Shaping a nanobody against an Actinomyces NTP pyrophosphohydrolase

The surface this nanobody covers is a stretch of beta strands bordered by loops and a short helical segment, with aromatic, polar and charged side chains lying close together. It belongs to an NTP pyrophosphohydrolase from Actinomyces.

Target sequence: HFALAVWALPDGMTHMDEVPESSPAQATYIQCGGSTKAMSVEIRVTHEDDSYEHYAVAREPVTDPAAWTTITWDNGGPEPFSLRPHPEEVFTGEQAAPVFRAYIEDGALPPAELLRRLDV

Starting nanobody: QVQLVESGGGLVQAGGSLRLSCAASGITISGFFMAWYRQDPGKQRALVARIGLRNYTKYDDSVKGRFTISRDNAKNTVHLQMNSLKPEDTAVYYCNALLSLGGTEYWGQGTQVTVSS

The predicted pose of the binder on its target:
Amino acid sequence: HFALAVWALPDGMTHMDEVPESSPAQATYIQCGGSTKAMSVEIRVTHEDDSYEHYAVAREPVTDPAAWTTITWDNGGPEPFSLRPHPEEVFTGEQAAPVFRAYIEDGALPPAELLRRLDV
Amino acid sequence: QVQLVESGGGLVQAGGSLRLSCAASGITISGFFMAWYRQDPGKQRALVARIGLRNYTKYDDSVKGRFTISRDNAKNTVHLQMNSLKPEDTAVYYCNALLSLGGTEYWGQGTQVTVSS
């Protein structure tokens, strides 16, 4: 079990150490957690006025909004964390990799129909 | 069992300083947005300061320049340095932890800050 976060670098920067602590880039990232067989993917975008969008990512559009499942992981603590995604929001590592690659290489988000807003 | 335990509150004269501490157990805070909230009698809790996973901070306008939030992931603690205190800063202050993935939230029990004029 694990969690992973990746931050997109602002234009003209090569390392996160160059990014000012006051920059919203410090709070703009893609994250996953769970296992290689079952993980969730979330994206946060923070703007210059401190407003934000936070999304759960889906592999395909959610068909039953009342259907939920559970993913667990831990970061070495005594109790695991859990979340309740829709089944379409559960990725294997192989399924999540293209989403991460697009984000890392192009700063690209998934299509809007694959993004569910979270009030985080 | 997850616990957030606040300390460092108390009575101080206007213009003085306090340093609030929040010690976490049962979680590793490195994956959490950490925050301090305040609660006035009869009102809802209001955000005072938040710190993200990589030190991005947000402050209520009324405390900008006077308060500083910081995190120490190695010690599993969060602090609020409160300088130039005013009577209107009087409130119960709560530590808050919000998991960045999935949004699980924990609260401390609160610590009283009282600023006399």

All structures and outcomes here come from computation rather than experiment. Residues are numbered sequentially along each chain, not by an antibody scheme. Every swap is in one of the nanobody's binding loops, CDR1 to CDR3, and each trial starts from the best version so far, the working design.

1. Problem: The starting nanobody has no reliable pose, so its contacts are unknown. What happens with Y56K in CDR2 and S100N in CDR3? Solution: The pair gives a predicted loss and is dropped. There is still no dependable pose to explain why.

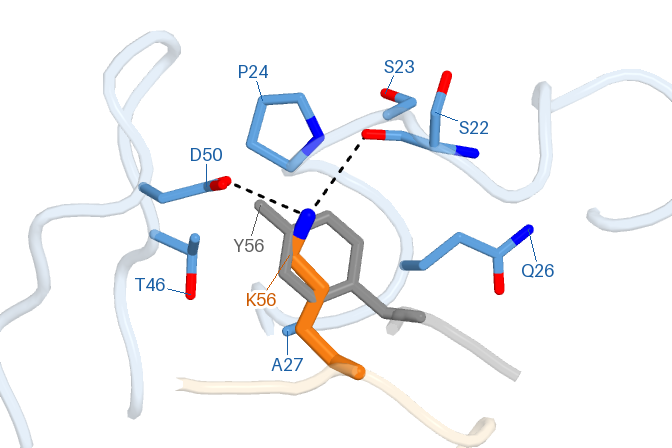
Y56K near target S23, P24 and D50, with the old side chain gray, the new one orange and target residues blue. These views use one predicted model apiece and draw its polar contacts as dashes; the text counts only contacts that most of the models share.

2. Problem: Again with no contacts to go on, what do F33H in CDR1 and L101M in CDR3 do? Solution: They bring a predicted gain, and both enter the working design. A pose emerges in which H33 hydrogen-bonds to target Y29, while M101 lies across target Q31, C32, G33, S40, V41, E42 and W73. Either swap could be responsible.

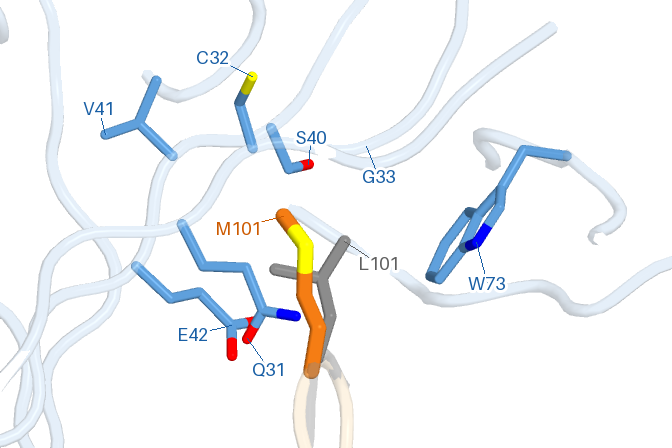
L101M beside target Q31, E42 and W73.

3. Problem: Binder F32 rests on target F81, S100 hydrogen-bonds to target Q31, and G103 grazes target V120. How do F32W, S100N and G103F fare? Solution: The predicted loss is large, and the pose becomes uncertain. All three swaps add bulk, so crowding is plausible, though their effects cannot be separated.

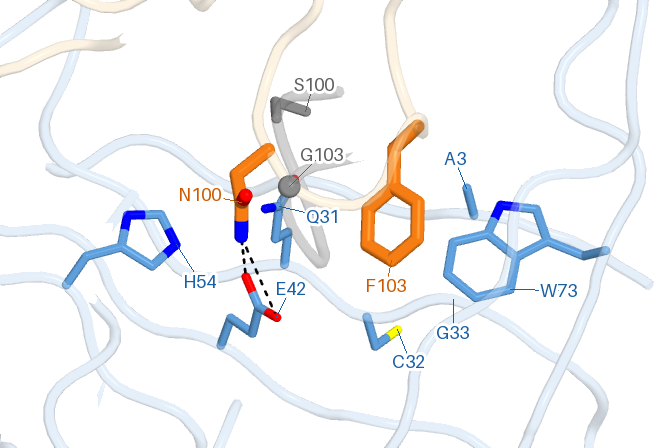
S100N and G103F with target Q31, E42 and W73.

4. Problem: In CDR1, G26 brushes target P78, while L99 in CDR3 sits against target W73 and F81. What follows from G26K and L99A? Solution: A predicted loss follows, with no trustworthy pose. Alanine may be too short to reach the two aromatic rings, but the new lysine could also contribute.

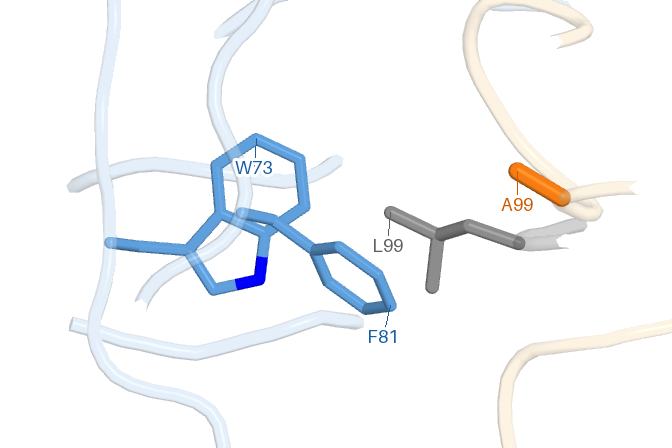
L99A beside target W73 and F81.

5. Problem: Binder Y56 lies against target S22, S23, P24, A27 and T46 and hydrogen-bonds to target D50. What does Y56Q do alone? Solution: It produces a predicted loss, and the binder can no longer be placed reliably. Glutamine can form hydrogen bonds too, so tyrosine's broad ring and reach probably matter beside this helical segment.

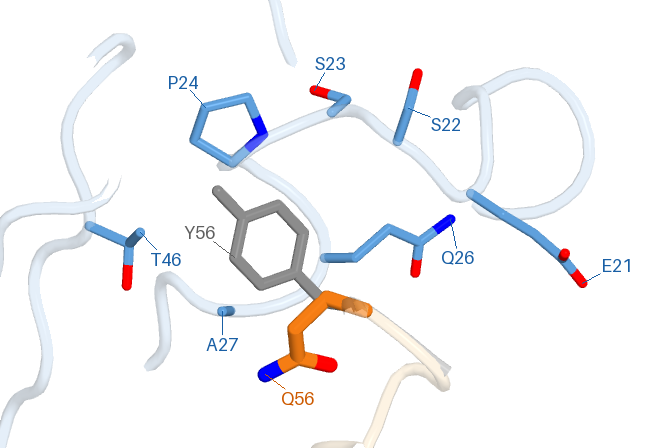
Y56Q laid onto the earlier design's pose, near target S23, P24 and T46.

6. Problem: Binder M101 covers the target strands around Q31, E42 and W73. What happens when M101L restores the original leucine? Solution: Predicted binding is about level, and M101 stays. Leucine gives up target S40 and V41 but keeps the other contacts, so either hydrophobic side chain seems adequate. This variant differs from the start only by F33H, which points to that swap as the source of the gain in trial 2.

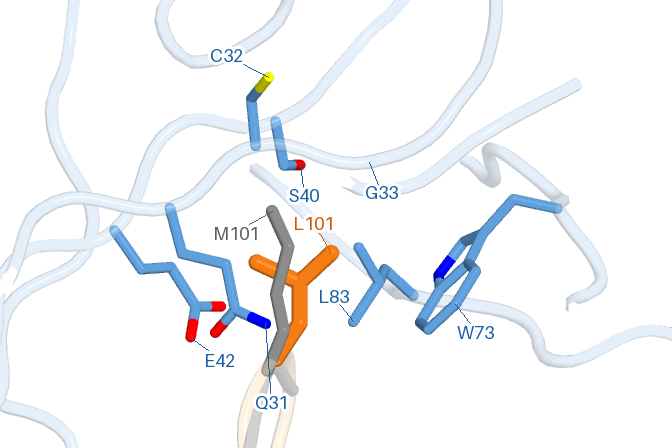
M101L among target Q31, S40, E42 and W73.

7. Problem: Next to M101 and its strand contacts, the backbone of binder G102 hydrogen-bonds to target E42, and G103 skims target V120. What comes of M101P, G102A and G103F? Solution: The result is a large predicted loss without a settled pose. Adding proline and removing two glycines restricts the backbone, which may keep CDR3 from taking the shape it needs.

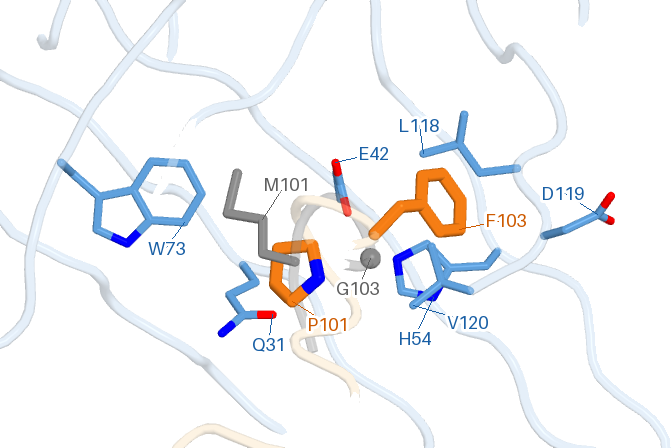
M101P and G103F laid onto the earlier design's pose, near target E42, W73 and V120.

8. Problem: R54 in CDR2 touches target W7, M16 and Q26, with a hydrogen bond to Q26. How does R54Q compare? Solution: The prediction is essentially unchanged, so R54 remains. Glutamine still touches W7 and Q26, though the M16 contact and the hydrogen bond go. Elsewhere, binder H33 settles against target Y29 and binder R50 forms a salt bridge with target D50, perhaps compensating.

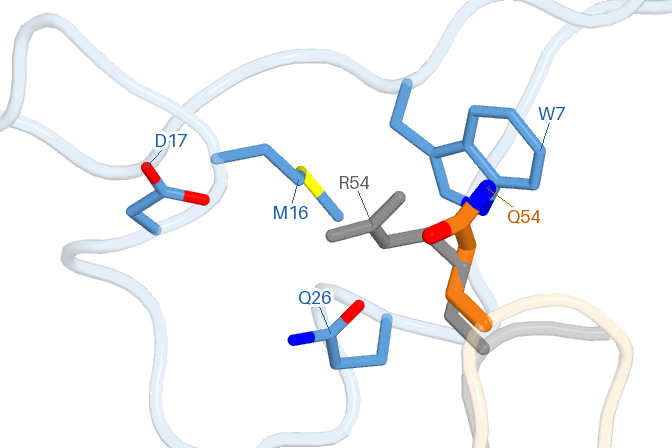
R54Q with target W7, M16 and Q26.

9. Problem: Binder T28 just reaches target N75, L98 leans on target V120, and G102 makes its backbone bond to target E42. What is the effect of T28D, L98E and G102T? Solution: Together they cause a large predicted loss and leave no clear pose. Putting a charge against valine could be costly, as could a branched residue in place of glycine, but neither is tested alone.

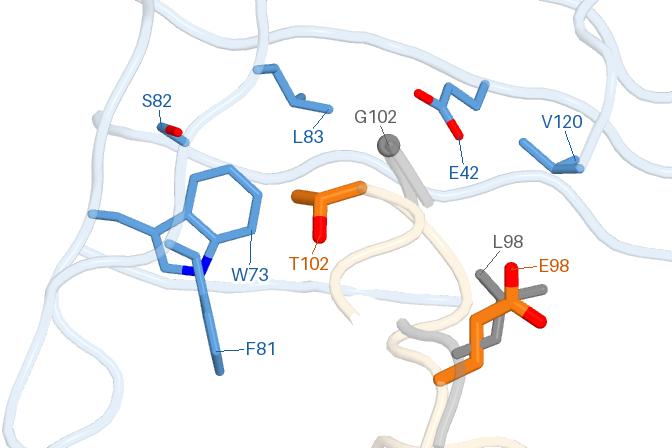
G102T and L98E near target E42, L83 and V120.

10. Problem: G52 in CDR2 has no consistent contact with the target. What does G52E change? Solution: It delivers a large predicted gain and joins the working design. E52 forms a salt bridge with target R44, the likely reason, since glycine offers that positive charge no partner. Binder L53 also picks up target Y29. The gain comes even though H33 loses its hydrogen bond to Y29 and binder K58 now sits near the like-charged R44.

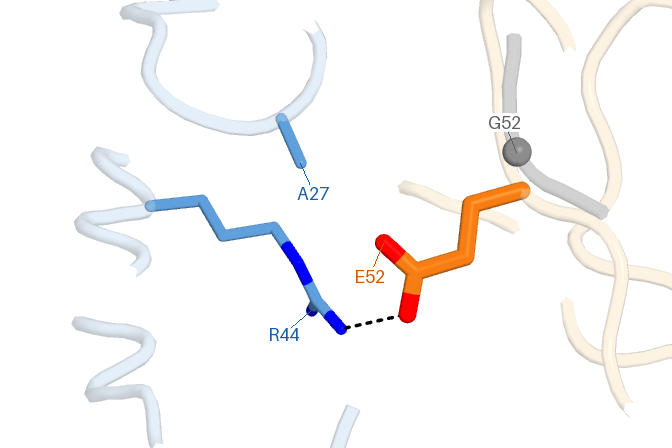
G52E with target A27 and R44.

11. Problem: G31 in CDR1 lacks a steady partner, binder L53 touches target W7 and Y29, and L98 meets target V120. How do G31F, L53F and L98M perform? Solution: They yield a predicted gain, and all three are carried forward. F31 nestles against target A3, W73, N75 and F81, while F53 keeps only Y29 and M98 keeps V120. Binder R54 lets go of target M16 and Q26. The new aromatic packing at position 31 is an appealing explanation, but the credit belongs to the group.

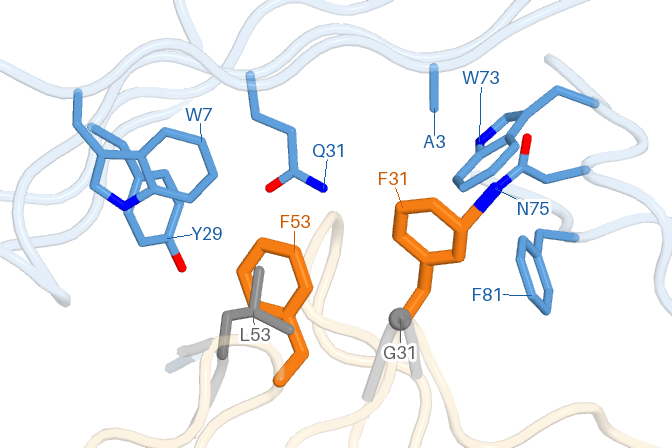
L53F and G31F with target Y29, W73 and F81.

12. Problem: Binder F32 and L99 both touch target F81, and M101 now spans target Q31, C32, G33, S40, E42 and L83. Where do F32L, L99F and M101H lead? Solution: They lead to a large predicted loss, with the pose unresolved. Exchanging ring and branched shapes around F81 may spoil the fit, and polar histidine may suit the strands less well than methionine or leucine.

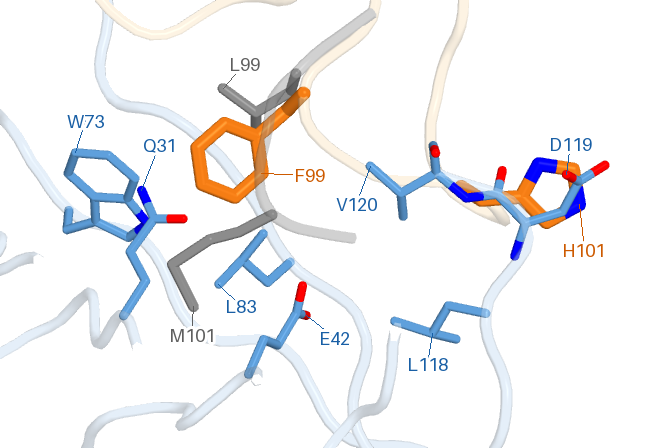
M101H and L99F laid onto the earlier design's pose, near target Q31, W73 and L83.

13. Problem: Binder F31, F32 and L99 all meet target F81, with F31 also reaching A3, W73 and N75. What about F31L, F32Y and L99E? Solution: This is a predicted loss, although the pose survives. All three new residues touch F81, and binder V2 gains target E79, but L31 keeps N75 while missing A3 and W73. Reduced coverage or the charge beside an aromatic ring could explain the decline.

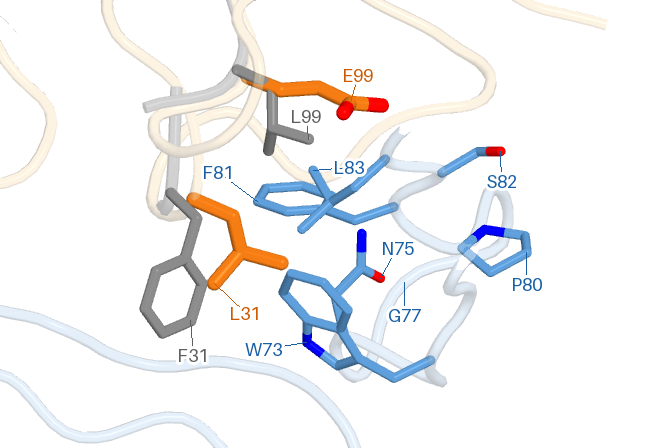
F31L and L99E beside target W73, N75 and F81.

14. Problem: Binder T28 lightly contacts target G77, P78 and F81, Y56 lies by the helix and bonds to target D50, and M101 covers the strands. What do T28I, Y56T and M101D do? Solution: A large predicted loss results, and no reliable pose remains. Threonine lacks the tyrosine ring, and aspartate would bring negative charge near target E42, so both are plausible causes.

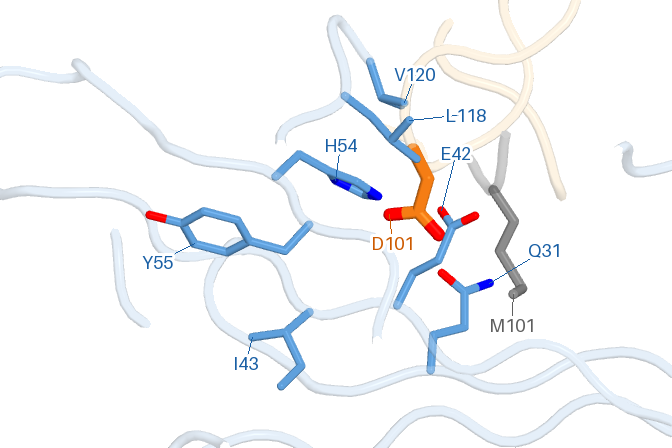
M101D laid onto the earlier design's pose, near target Q31, E42 and H54.

15. Problem: Binder F32 presses on target F81, and G102 bonds through its backbone to target E42. How do F32I and G102A turn out? Solution: The pair incurs a large predicted loss. A102 preserves the bond, but I32 has no stable contact, F31 loses target N75 and F81, and H33 loses target V120. New contacts from binder I27, F53 and R54 to target F81, W7 and Q26, respectively, do not make up for it. Disturbed CDR1 packing seems likely, though either swap could cause it.

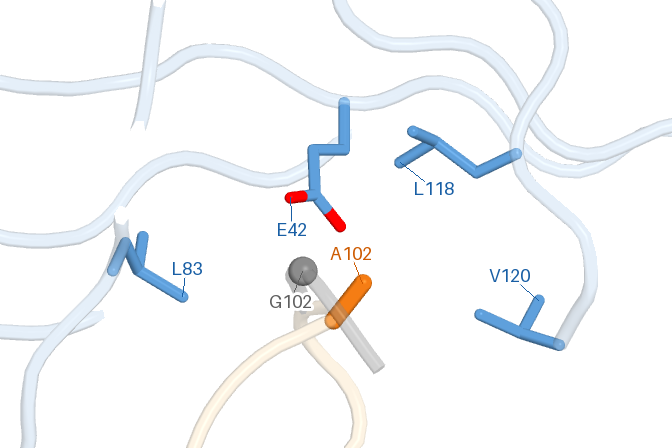
G102A with target E42, L83 and V120.

16. Problem: Binder G26 makes only glancing contact with target P78 and E79. What does G26N do? Solution: The prediction holds about steady, and the working design keeps glycine. Asparagine brushes the same two loop residues, suggesting that this edge of the interface has room for it but offers little in return.

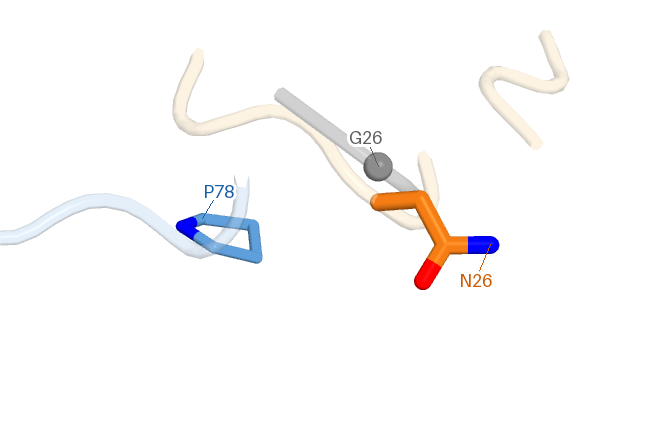
G26N beside target P78.

17. Problem: Binder G26 borders target P78 and E79, R54 rests on target W7, and Y56 contacts target S23, P24, A27, T46 and D50. What happens with G26D, R54H and Y56D? Solution: The predicted loss is large, and the placement becomes unreliable. The new aspartates might be repelled by E79 and D50, and the tyrosine ring is again missing.

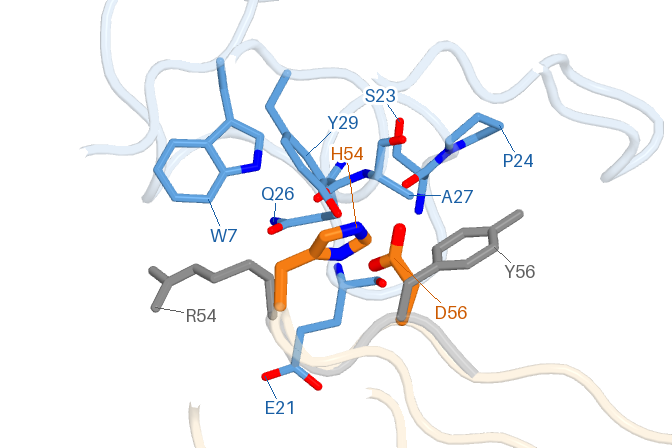
Y56D and R54H laid onto the earlier design's pose, near target W7, P24 and Q26.

18. Problem: Binder M101 still spans target Q31, C32, G33, S40, E42 and L83. How does M101L fare now that other positions have changed? Solution: It makes no appreciable predicted difference, and methionine is retained. Leucine touches Q31, E42, W73 and L83 on the target, while binder F31 loses target N75. As before, the two side chains appear to offer comparable packing.

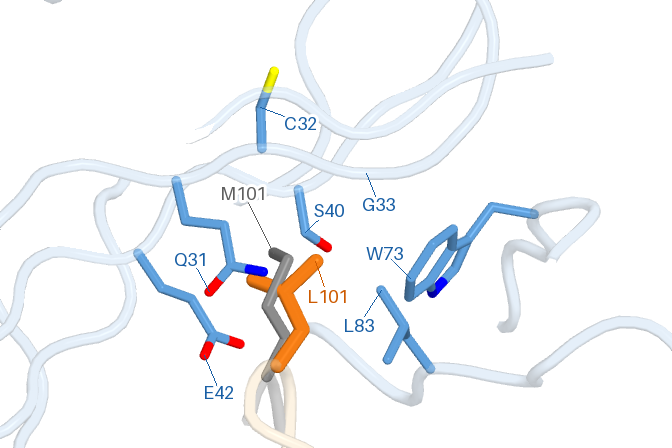
M101L among target Q31, E42, W73 and L83.

The best design overall is the one from trial 11, carrying G31F, F33H, G52E, L53F, L98M and L101M. It shows a large predicted gain over the start, with moderate confidence in its modelled interface.

Final sequence: QVQLVESGGGLVQAGGSLRLSCAASGITISFFHMAWYRQDPGKQRALVARIEFRNYTKYDDSVKGRFTISRDNAKNTVHLQMNSLKPEDTAVYYCNAMLSMGGTEYWGQGTQVTVSS

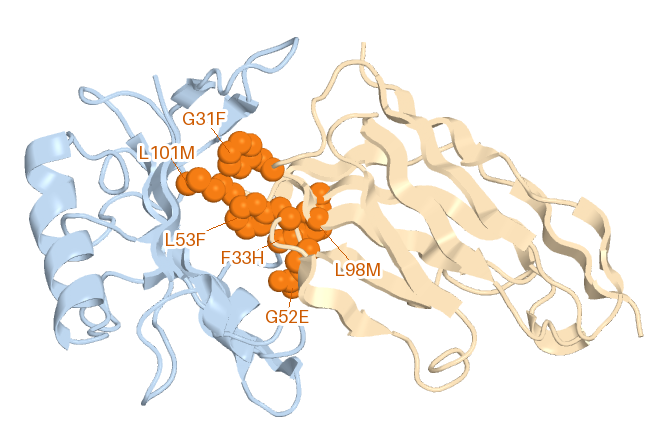
The final complex, with the target pale blue, the binder pale orange and side chains that differ from the start as orange spheres.

For this target, the predictions favor an acidic side chain at binder position 52 to pair with target R44, the clearest single improvement, even with the like-charged binder R50 nearby. They also favor tyrosine at 56, lying against the helical segment and bonding to target D50. Histidine is preferred to phenylalanine at 33, although its contact shifts from target Y29 to V120 and the reason is unclear.

Around target F81, the favored arrangement is a hydrophobic group of F31, F32 and L99, with the caveat that these were only changed alongside other positions. Along the strands, it is methionine or leucine at 101, flanked by S100 bonding to target Q31 and G102 bonding to target E42. Binder F53 and M98 add packing on target Y29 and V120, while position 54 tolerates glutamine and position 26 asparagine.

The predictions argue against replacing Y56. With less certainty, because the swaps came in groups, they also discourage stiffening or enlarging the CDR3 glycines, reshaping the group around target F81, and putting acidic side chains at 98, 99 or 101. Negative charge is favored where the target offers a positive partner.